A binder for this site on a polyketide cyclase/dehydrase from Actinomycetes faced two kinds of chemistry at once. Strands rich in arginine lay beside a largely nonpolar patch of helix and loop, so one small protein had to accommodate both positive charge and exposed hydrocarbon. Every structure and binding effect described here came from computation, not experiment.

The target sequence: MEVLLNAPNATGRIEIDAAPEAVYSLVSDPGQLAGLAEEYAGHRWVGGACEPAVGAKFRGRNRRGFRRWSTLSTITDAEPGRRFGFEVTSVAGLPVARWQYDFEPARDGCVVVESMWERRPAWFEVATSTVTGVWDREQANTANIAATLARLKRAAEASR

The starting binder, a 72-residue minibinder: GFTPEQYIEKAKNPDALLEEIQEALDNGEDDDYILELLVIAGFRIEEGGEEEETDEEFDAWLDRLEALEDRF

Predicted starting complex, target first:
Amino acid sequence: MEVLLNAPNATGRIEIDAAPEAVYSLVSDPGQLAGLAEEYAGHRWVGGACEPAVGAKFRGRNRRGFRRWSTLSTITDAEPGRRFGFEVTSVAGLPVARWQYDFEPARDGCVVVESMWERRPAWFEVATSTVTGVWDREQANTANIAATLARLKRAAEASR
Amino acid sequence: GFTPEQYIEKAKNPDALLEEIQEALDNGEDDDYILELLVIAGFRIEEGGEEEETDEEFDAWLDRLEALEDRF
């Protein structure tokens, strides 16, 4: 478990006026999470999974402009109101990233932190950047995190 | 390996790319060559055009890719 010792490559935080468990429910559903993302990302469960649980896998559909790619996400943390985390791989099991949401109770709701760790070896980073058109991954991920968190805030507060 | 131009050309032709991967597997081609083809297939380019590919069509294509991955 490397996440506890390493700073994330991209991160963002937001205060949300909703209970941590309620916000967790929105984040831990890949279909709802895809609707919050800056780049539209559909999903499907694979391997017979139908709900978020440690070990469950879902395949993400990603798009940027004319480029499409898919990712396979394996859930590693599913702790309601505390943490939702997953490791992302690509074709042939090649490592891509880790994504993690941390939820901390606050006086008027919760604080949500979204974090990402880069897993790609350098050669794979270049190959994927060439095909996807994203050459400053940290800037893109940081912007996408901020947008996702803002949408999450609106959705969670609207459904209180 | 492939040049950037070859990456883009293959990524723009996803059905042909799957056929190329299948042939490479059938012929027992080098693992590094097949892996490079798989990487390109995983990040295909959908050309802007007259009809948008549906999520169902993309999923069907992905199922074909996954079957080839399982052979690799």
């Amino acid at each position: 478990m490397e996440v506890l010792l390493n700073a994330p490559n991209a991160t963002g935080r937001i205060e949300i006026d909703a209970a941590p468990e309620a916000v967790y429910s929105l984040v831990s559903d890949p279909g709802q999470l895809a609707g919050l993302a800056e780049e539209y990302a559909g999903h499907r469960w694979v391997g017979g999974a139908c709900e978020p649980a440690v070990g469950a896998k879902f395949r993400g559909r990603n798009r940027r402009g004319f480029r499409r790619w898919s990712t396979l996400s394996t859930i590693t943390d599913a702790e309601p109101g505390r943490r939702f985390g997953f490791e992302v791989t690509s074709v042939a099991g090649l490592p891509v990233a880790r994504w993690q949401y941390d939820f901390e109770p606050a006086r008027d709701g919760c604080v949500v932190v979204e974090s990402m760790w880069e897993r790609r070896p350098a050669w794979f980073e270049v190959a994927t950047s060439t095909v996807t058109g994203v050459w400053d991954r940290e800037q893109a991920n940081t912007a996408n995190i901020a947008a996702t968190l803002a949408r999450l805030k609106r959705a969670a507060e609207a459904s209180r | 390996g492939f040049t950037p131009e070859q990456y883009i050309e293959k990524a723009k032709n996803p059905d042909a790319l799957l056929e190329e991967i299948q042939e490479a597997l059938d012929n027992g081609e080098d693992d590094d060559y097949i892996l490079e083809l798989l990487v390109i297939a995983g990040f295909r380019i959908e050309e802007g055009g007259e009809e948008e590919e549906t999520d169902e069509e993309f999923d069907a294509w992905l199922d074909r890719l996954e079957a080839l991955e399982d052979r690799f």

The binder's short strand paired with a target strand, flanked by binder helices. Each trial altered the baseline, the best design up to that point. Substituted residues always belong to the binder, and the residues they touch belong to the target.

Trial 1 combined V39L and E46M. Val39 had packed on the target's Phe124, while Glu46 formed salt bridges with Arg63 and Arg68. The predicted grip neither tightened nor loosened, and the baseline stayed. Leu39 also reached Leu94 and Trp123, while Met46 gave up the bridges but kept a backbone hydrogen bond to Phe66. Added packing may have offset lost charge pairing.

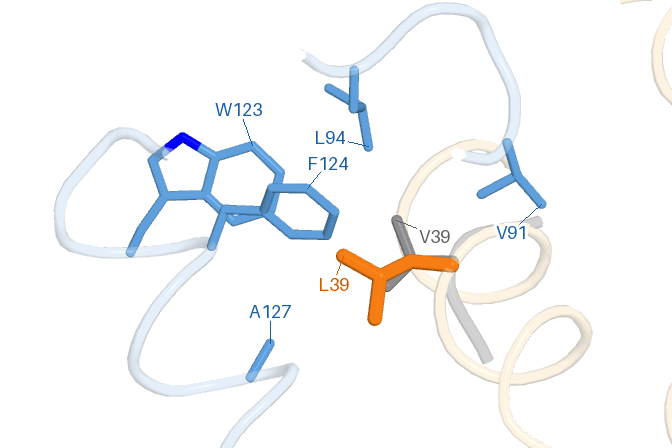
V39L near the target's Leu94, Trp123 and Phe124, with the old side chain gray, the new one orange and target residues blue. These views use one predicted model apiece and draw its polar contacts as dashes; the text counts only contacts that most of the models share.

Trial 2 made Y7H, R44E and E66S. Tyr7 had rested on the target's Ala127 and Val131, Arg44 had bonded backbone to backbone with Arg68, and Glu66 had bridged to the target's Arg44 and Arg59. By the model's reckoning, the variant was a weaker binder, and it was dropped. His7 kept only Ala127, Glu44 preserved the backbone bond, and Ser66 merely grazed Arg59. Losing the salt bridges plausibly contributed.

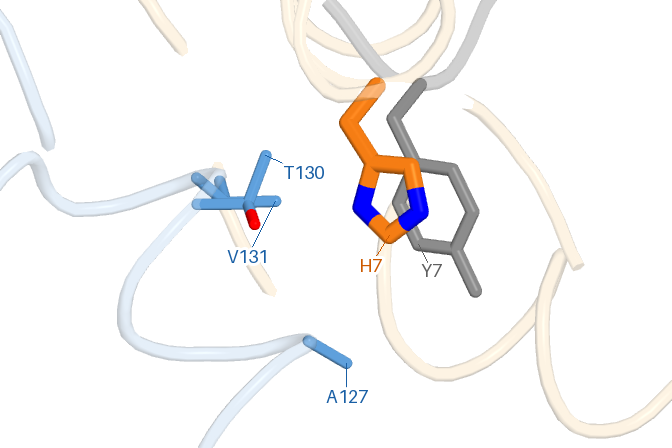
Y7H beside the target's Ala127, Thr130 and Val131.

Trial 3 paired R44K, at that backbone bond to the target's Arg68, with E52R, where the glutamate had no consistent partner. The variant showed better predicted binding and became the baseline. Lys44 kept the bond, and Arg52 lay against the target's Arg63 despite their like charges. The binder's Phe58 and Leu62 gained packing, but the contacts did not clearly explain the improvement.

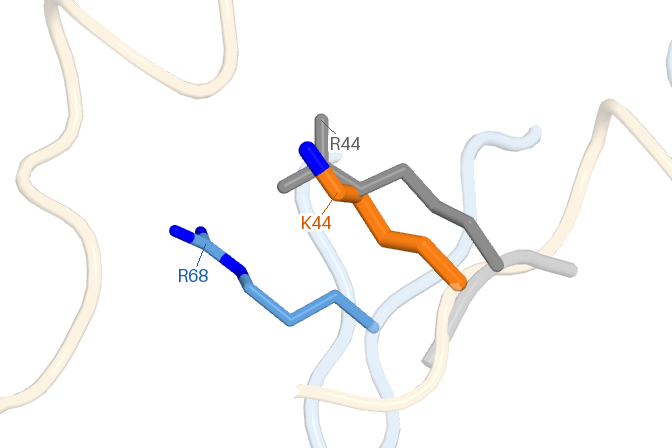
R44K beside the target's Arg68.

Trial 4 tried V39A and W61Q. Val39 had contacted the target's Phe124, while Trp61 had no lasting contact with the target. The pair rendered the binder far less sticky in the model and was discarded. No reliable bound arrangement emerged. A large aromatic residue can support a binder's own fold, so Trp61 may have mattered indirectly.

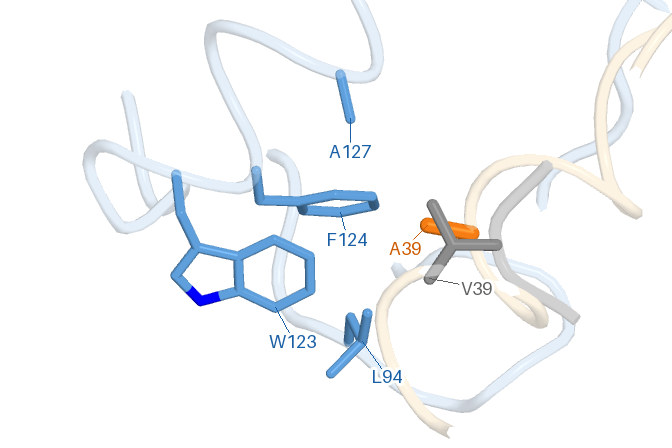
V39A near the target's Leu94, Trp123 and Phe124.

Trial 5 introduced R52K and L65F, replacing residues that packed on the target's Arg63 and Val91, respectively. This was a predicted loss for binding, so the baseline stood. Lys52 found no regular partner, Phe65 still met Val91, and the binder's Gly42 lost its backbone bond to Ser70. The bulkier ring may have shifted the fit.

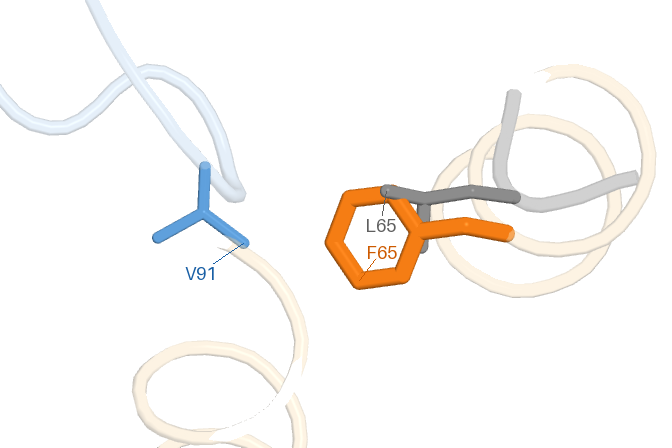
L65F beside the target's Val91.

Trial 6 combined R52K, again opposite the target's Arg63, with D63E, where the aspartate had bridged to the target's Arg44. Computed affinity held steady, and neither was kept. Lys52 stayed against Arg63. Glu63 lost its bridge, but the binder's Asp59 formed one to the same arginine, perhaps compensating. Tolerance of R52K here cast suspicion on L65F in trial 5.

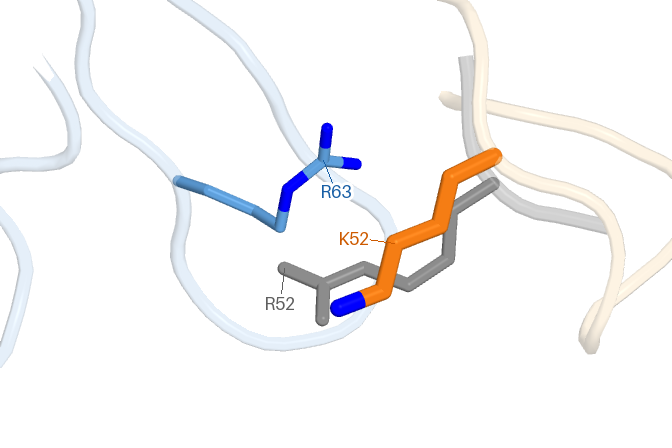
R52K beside the target's Arg63.

Trial 7 brought together Y7K, G42W and E53L. Tyr7 had touched the target's Ala127 and Val131, Gly42 had bonded to Ser70's backbone, and Glu53 had bridged to Arg68. The modelled grip loosened sharply, and all three were dropped. Lys7 lost contact, Leu53 could not pair charges, and Trp42 packed on Arg59, Ser70 and Val91 without the backbone bond. The binder's Asp55 also left Arg61. The new packing apparently could not repay these losses.

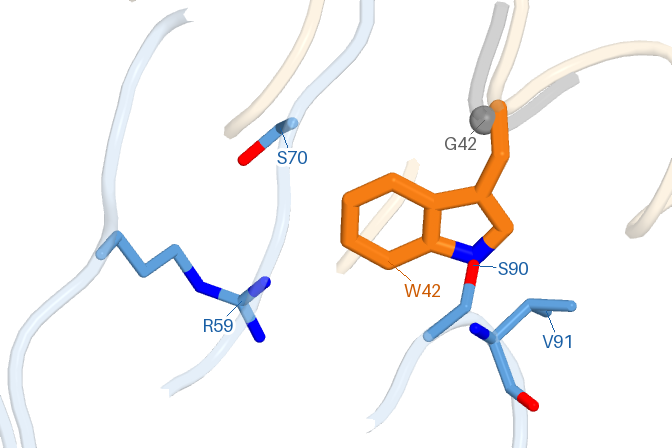
G42W among the target's Arg59, Ser70, Ser90 and Val91.

Trial 8 made L38W, R52E and D59H. Leu38 had brushed the target's Val91 and Ala92, Arg52 had lain against Arg63, and Asp59 had packed on Arg44 and bridged to Arg61. The model judged this a much weaker binder, leaving the baseline unchanged. It could not place the variant with confidence. Crowding by tryptophan and removal of a useful acid were both possible causes.

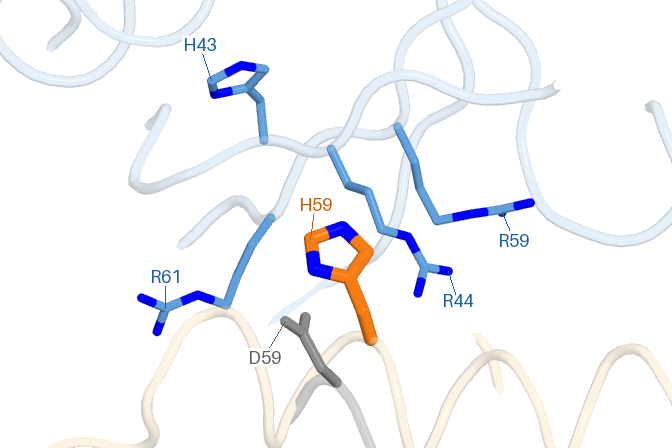
D59H near the target's Arg44, Arg59 and Arg61.

Trial 9 tested L35I, E46Y and L62I. Leu35 had grazed the target's Ala92, Glu46 had bridged to Arg63 and packed on Phe66 and Arg68, and Leu62 had rested on Arg59 and Ser70. The variant showed better computed binding and became the baseline. Both isoleucines kept the leucines' contacts, while Tyr46 surrendered the bridge but retained the packing and the backbone bond to Phe66. An aromatic ring can lie against both phenylalanine and arginine, which may have helped, though its contribution was not isolated.

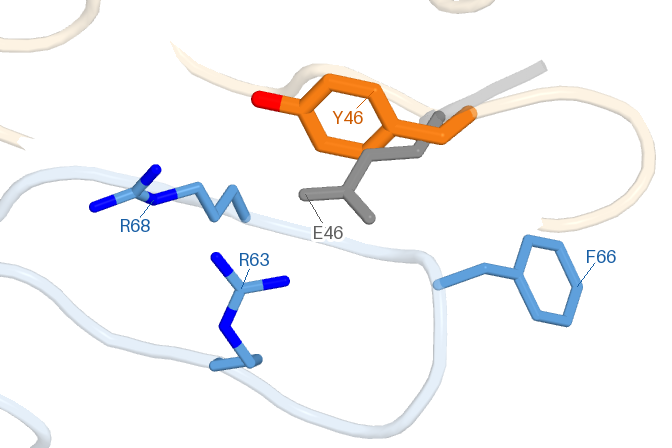
E46Y beside the target's Arg63, Phe66 and Arg68.

Trial 10 combined P4Y, Y46F and D63V. Pro4 had skimmed the target's Thr130, Tyr46 had packed on Phe66 and Arg68, and Asp63 had bridged to Arg44. These left the binder less sticky in the prediction and were set aside. Tyr4 packed on Thr130, but Phe46 stopped packing on Phe66 and Val63 scarcely reached Arg44. Those losses may have outweighed the added contact.

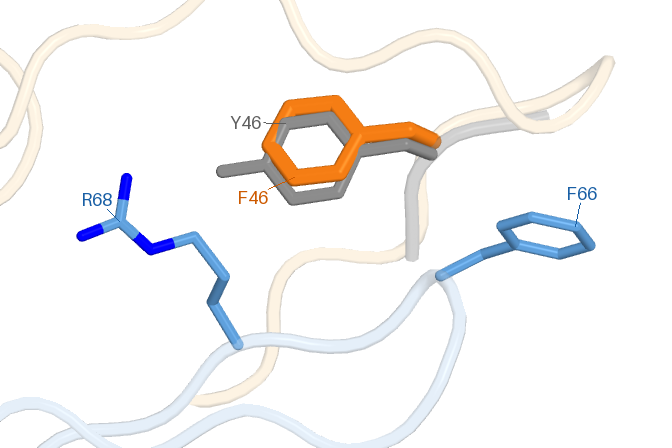
Y46F beside the target's Phe66 and Arg68.

Trial 11 made F43A, D63L and E66Y. Phe43 had nestled among the target's Trp69, Thr128, Val131 and Thr132, while Asp63 and Glu66 bridged to Arg44 and Arg59, respectively. The result was a large predicted loss for binding and was not retained. No dependable complex was obtained. Alanine could hardly fill the ring's space, but the removal of two acids prevented assigning the loss to it alone.

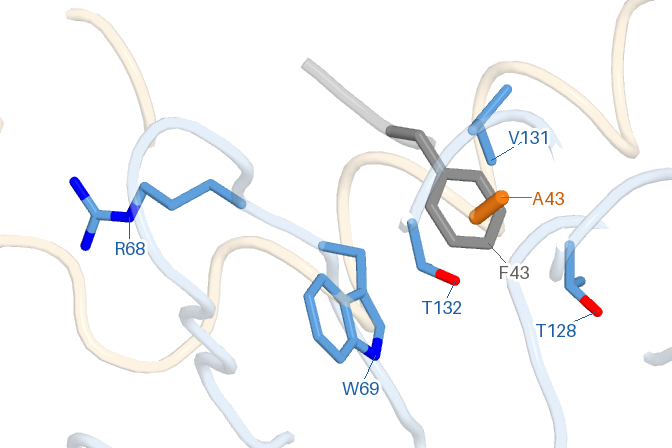
F43A, with the variant laid onto the earlier design's pose, among the target's Trp69, Thr128, Val131 and Thr132.

Trial 12 paired Y7L with D55H. Tyr7 now rested on the target's Ala127 and Thr130, and Asp55 bridged to Arg61 and Arg68. Predicted affinity went down, so the baseline remained. Leu7 kept both contacts, whereas His55 packed on Arg61 without either bridge. The missing negative charge seemed the likelier cause.

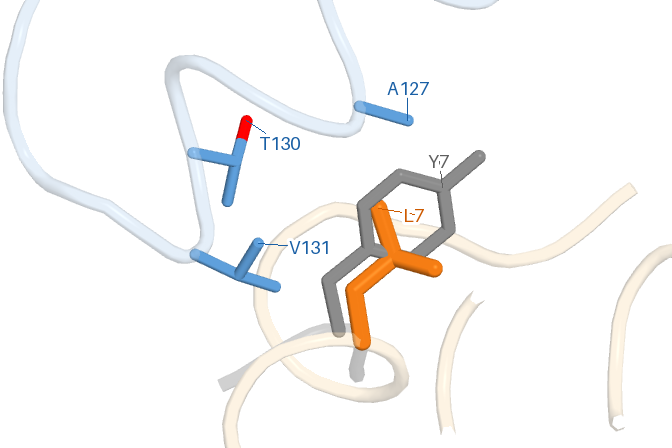
Y7L beside the target's Ala127, Thr130 and Val131.

Trial 13 combined V39A and G42P. Val39 had packed on the target's Leu94 and Phe124, while Gly42 by now only brushed Arg68, Trp69, Ser70 and Val91. The computed grip tightened, and both substitutions entered the baseline. Ala39 met Trp123 and Phe124, and Pro42 restored the backbone bond to Ser70 while packing on Val91. Proline restricts the backbone and may have steadied the approach to the strand. Alanine's acceptance here pointed toward W61Q in trial 4, although the surrounding sequence differed.

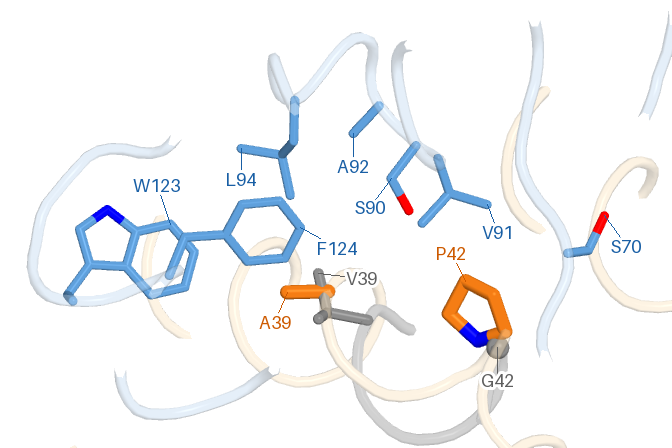
V39A and G42P near the target's Ser70, Val91, Trp123 and Phe124.

Trial 14 joined Y7L, where tyrosine touched the target's Ala127, with D32S, at a position with no regular target contact. By the model's reckoning, the variant bound about as well as the baseline, which stayed. Leu7 packed on Ala127 and Thr130, and Ser32 remained uninvolved. Leucine thus seemed adequate, strengthening the case against D55H in trial 12.

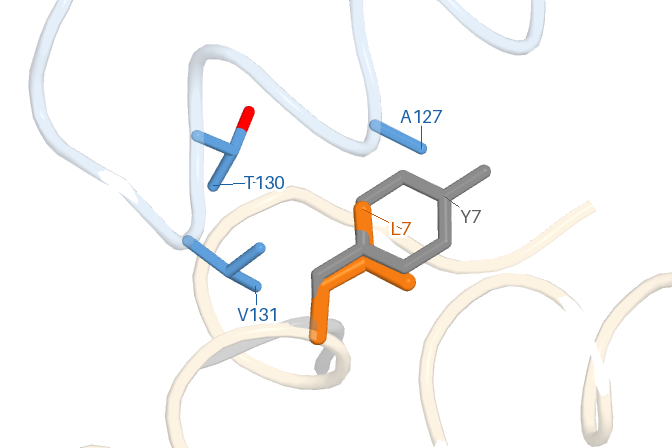
Y7L near the target's Ala127, Thr130 and Val131.

Trial 15 tried A39G and I62F. Ala39 had packed on the target's Trp123 and Phe124, and Ile62 on Arg59 and Ser70. The variant showed far poorer predicted binding and was discarded. Gly39 made only glancing contacts, while Phe62 kept its partners and added Val91. Glycine removes a methyl group and tends to destabilize helices, though the larger ring may also have disturbed the fit.

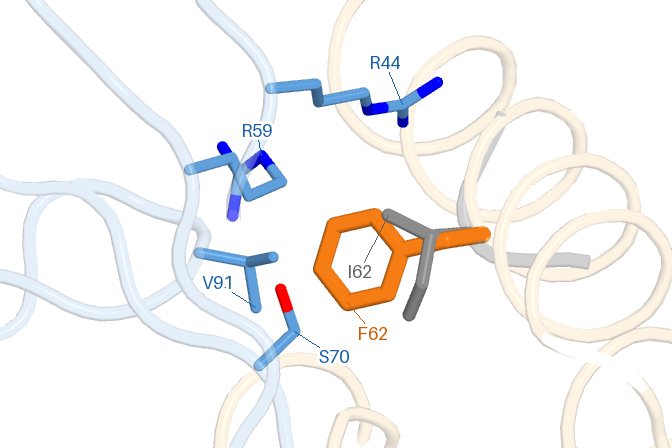
I62F among the target's Arg44, Arg59, Ser70 and Val91.

Trial 16 made D32S, G48P and E69I. Asp32 and Gly48 had no consistent partners, while Glu69 packed on the target's Val91 and Ala92 and hydrogen-bonded to Ala92's backbone. The trio made the binder stickier in the model and was carried forward. Ser32 still made no contact, Pro48 grazed Phe66, and Ile69 kept the packing without the hydrogen bond. Isoleucine plausibly suited this nonpolar loop better than a charge did, and proline may have stiffened the binder's own loop.

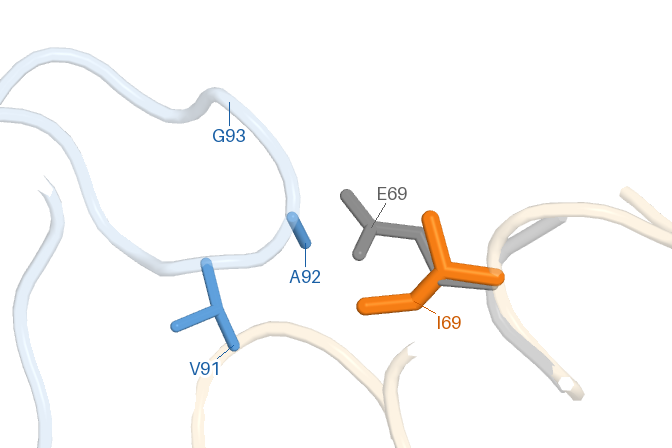
E69I beside the target's Val91, Ala92 and Gly93.

Trial 17 paired K10M with L38M. Lys10 had no stable target contact, and Leu38 just reached the target's Ala92. The pair was predicted to be binding-neutral and was not adopted. The methionines reproduced that pattern, probably because both positions were peripheral.

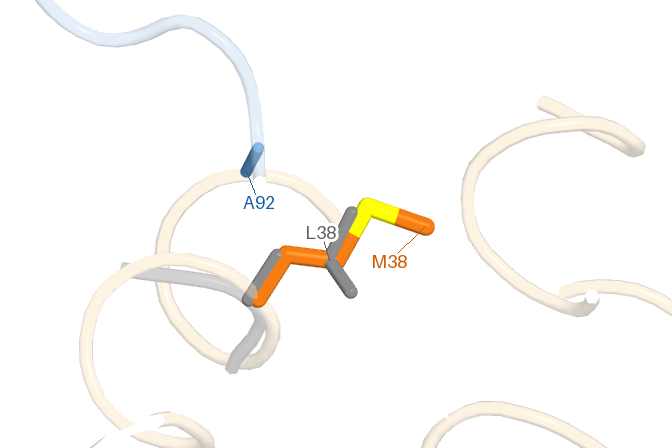
L38M near the target's Ala92.

The best design came from trial 16 and was predicted to bind far better than the start, with a confidently modelled interface.

Its sequence: GFTPEQYIEKAKNPDALLEEIQEALDNGEDDSYIIELLAIAPFKIYEPGEERETDEEFDAWIDRLEALIDRF

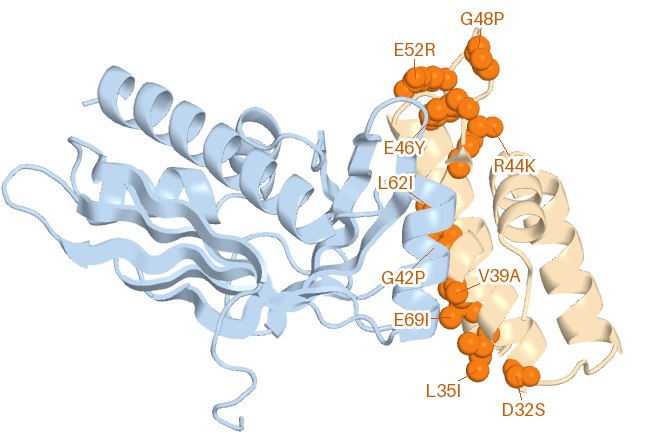
The whole final complex, with the target pale blue, the binder pale orange and side chains differing from the start as orange spheres.

Since substitutions always came in groups, the lessons remained inferences. The predictions favored a binder strand, with Pro42, Lys44 and Tyr46, hydrogen-bonded to the target's backbone at Ser70, Arg68 and Phe66. The binder's Phe43 supplied a large ring against the target's Trp69 and neighboring helix, while its Tyr46 and Phe58 lay against arginines. Acids at binder positions 53, 55, 59, 63 and 66 met the target's Arg68, Arg61, Arg59 and Arg44, with the best evidence for Asp55.

Elsewhere, the predictions favored modest nonpolar side chains on the binder: alanine at 39 against the target's Trp123 and Phe124, isoleucine at 62 against Arg59 and Ser70, and leucine at 65 and isoleucine at 69 against Val91. Binder position 7 accepted tyrosine or leucine. The predictions argued against variants that stripped acids from the binder's last helix, removed Phe43 or Trp61, put glycine at 39, or placed bulky rings at 38, 42, 62 or 65.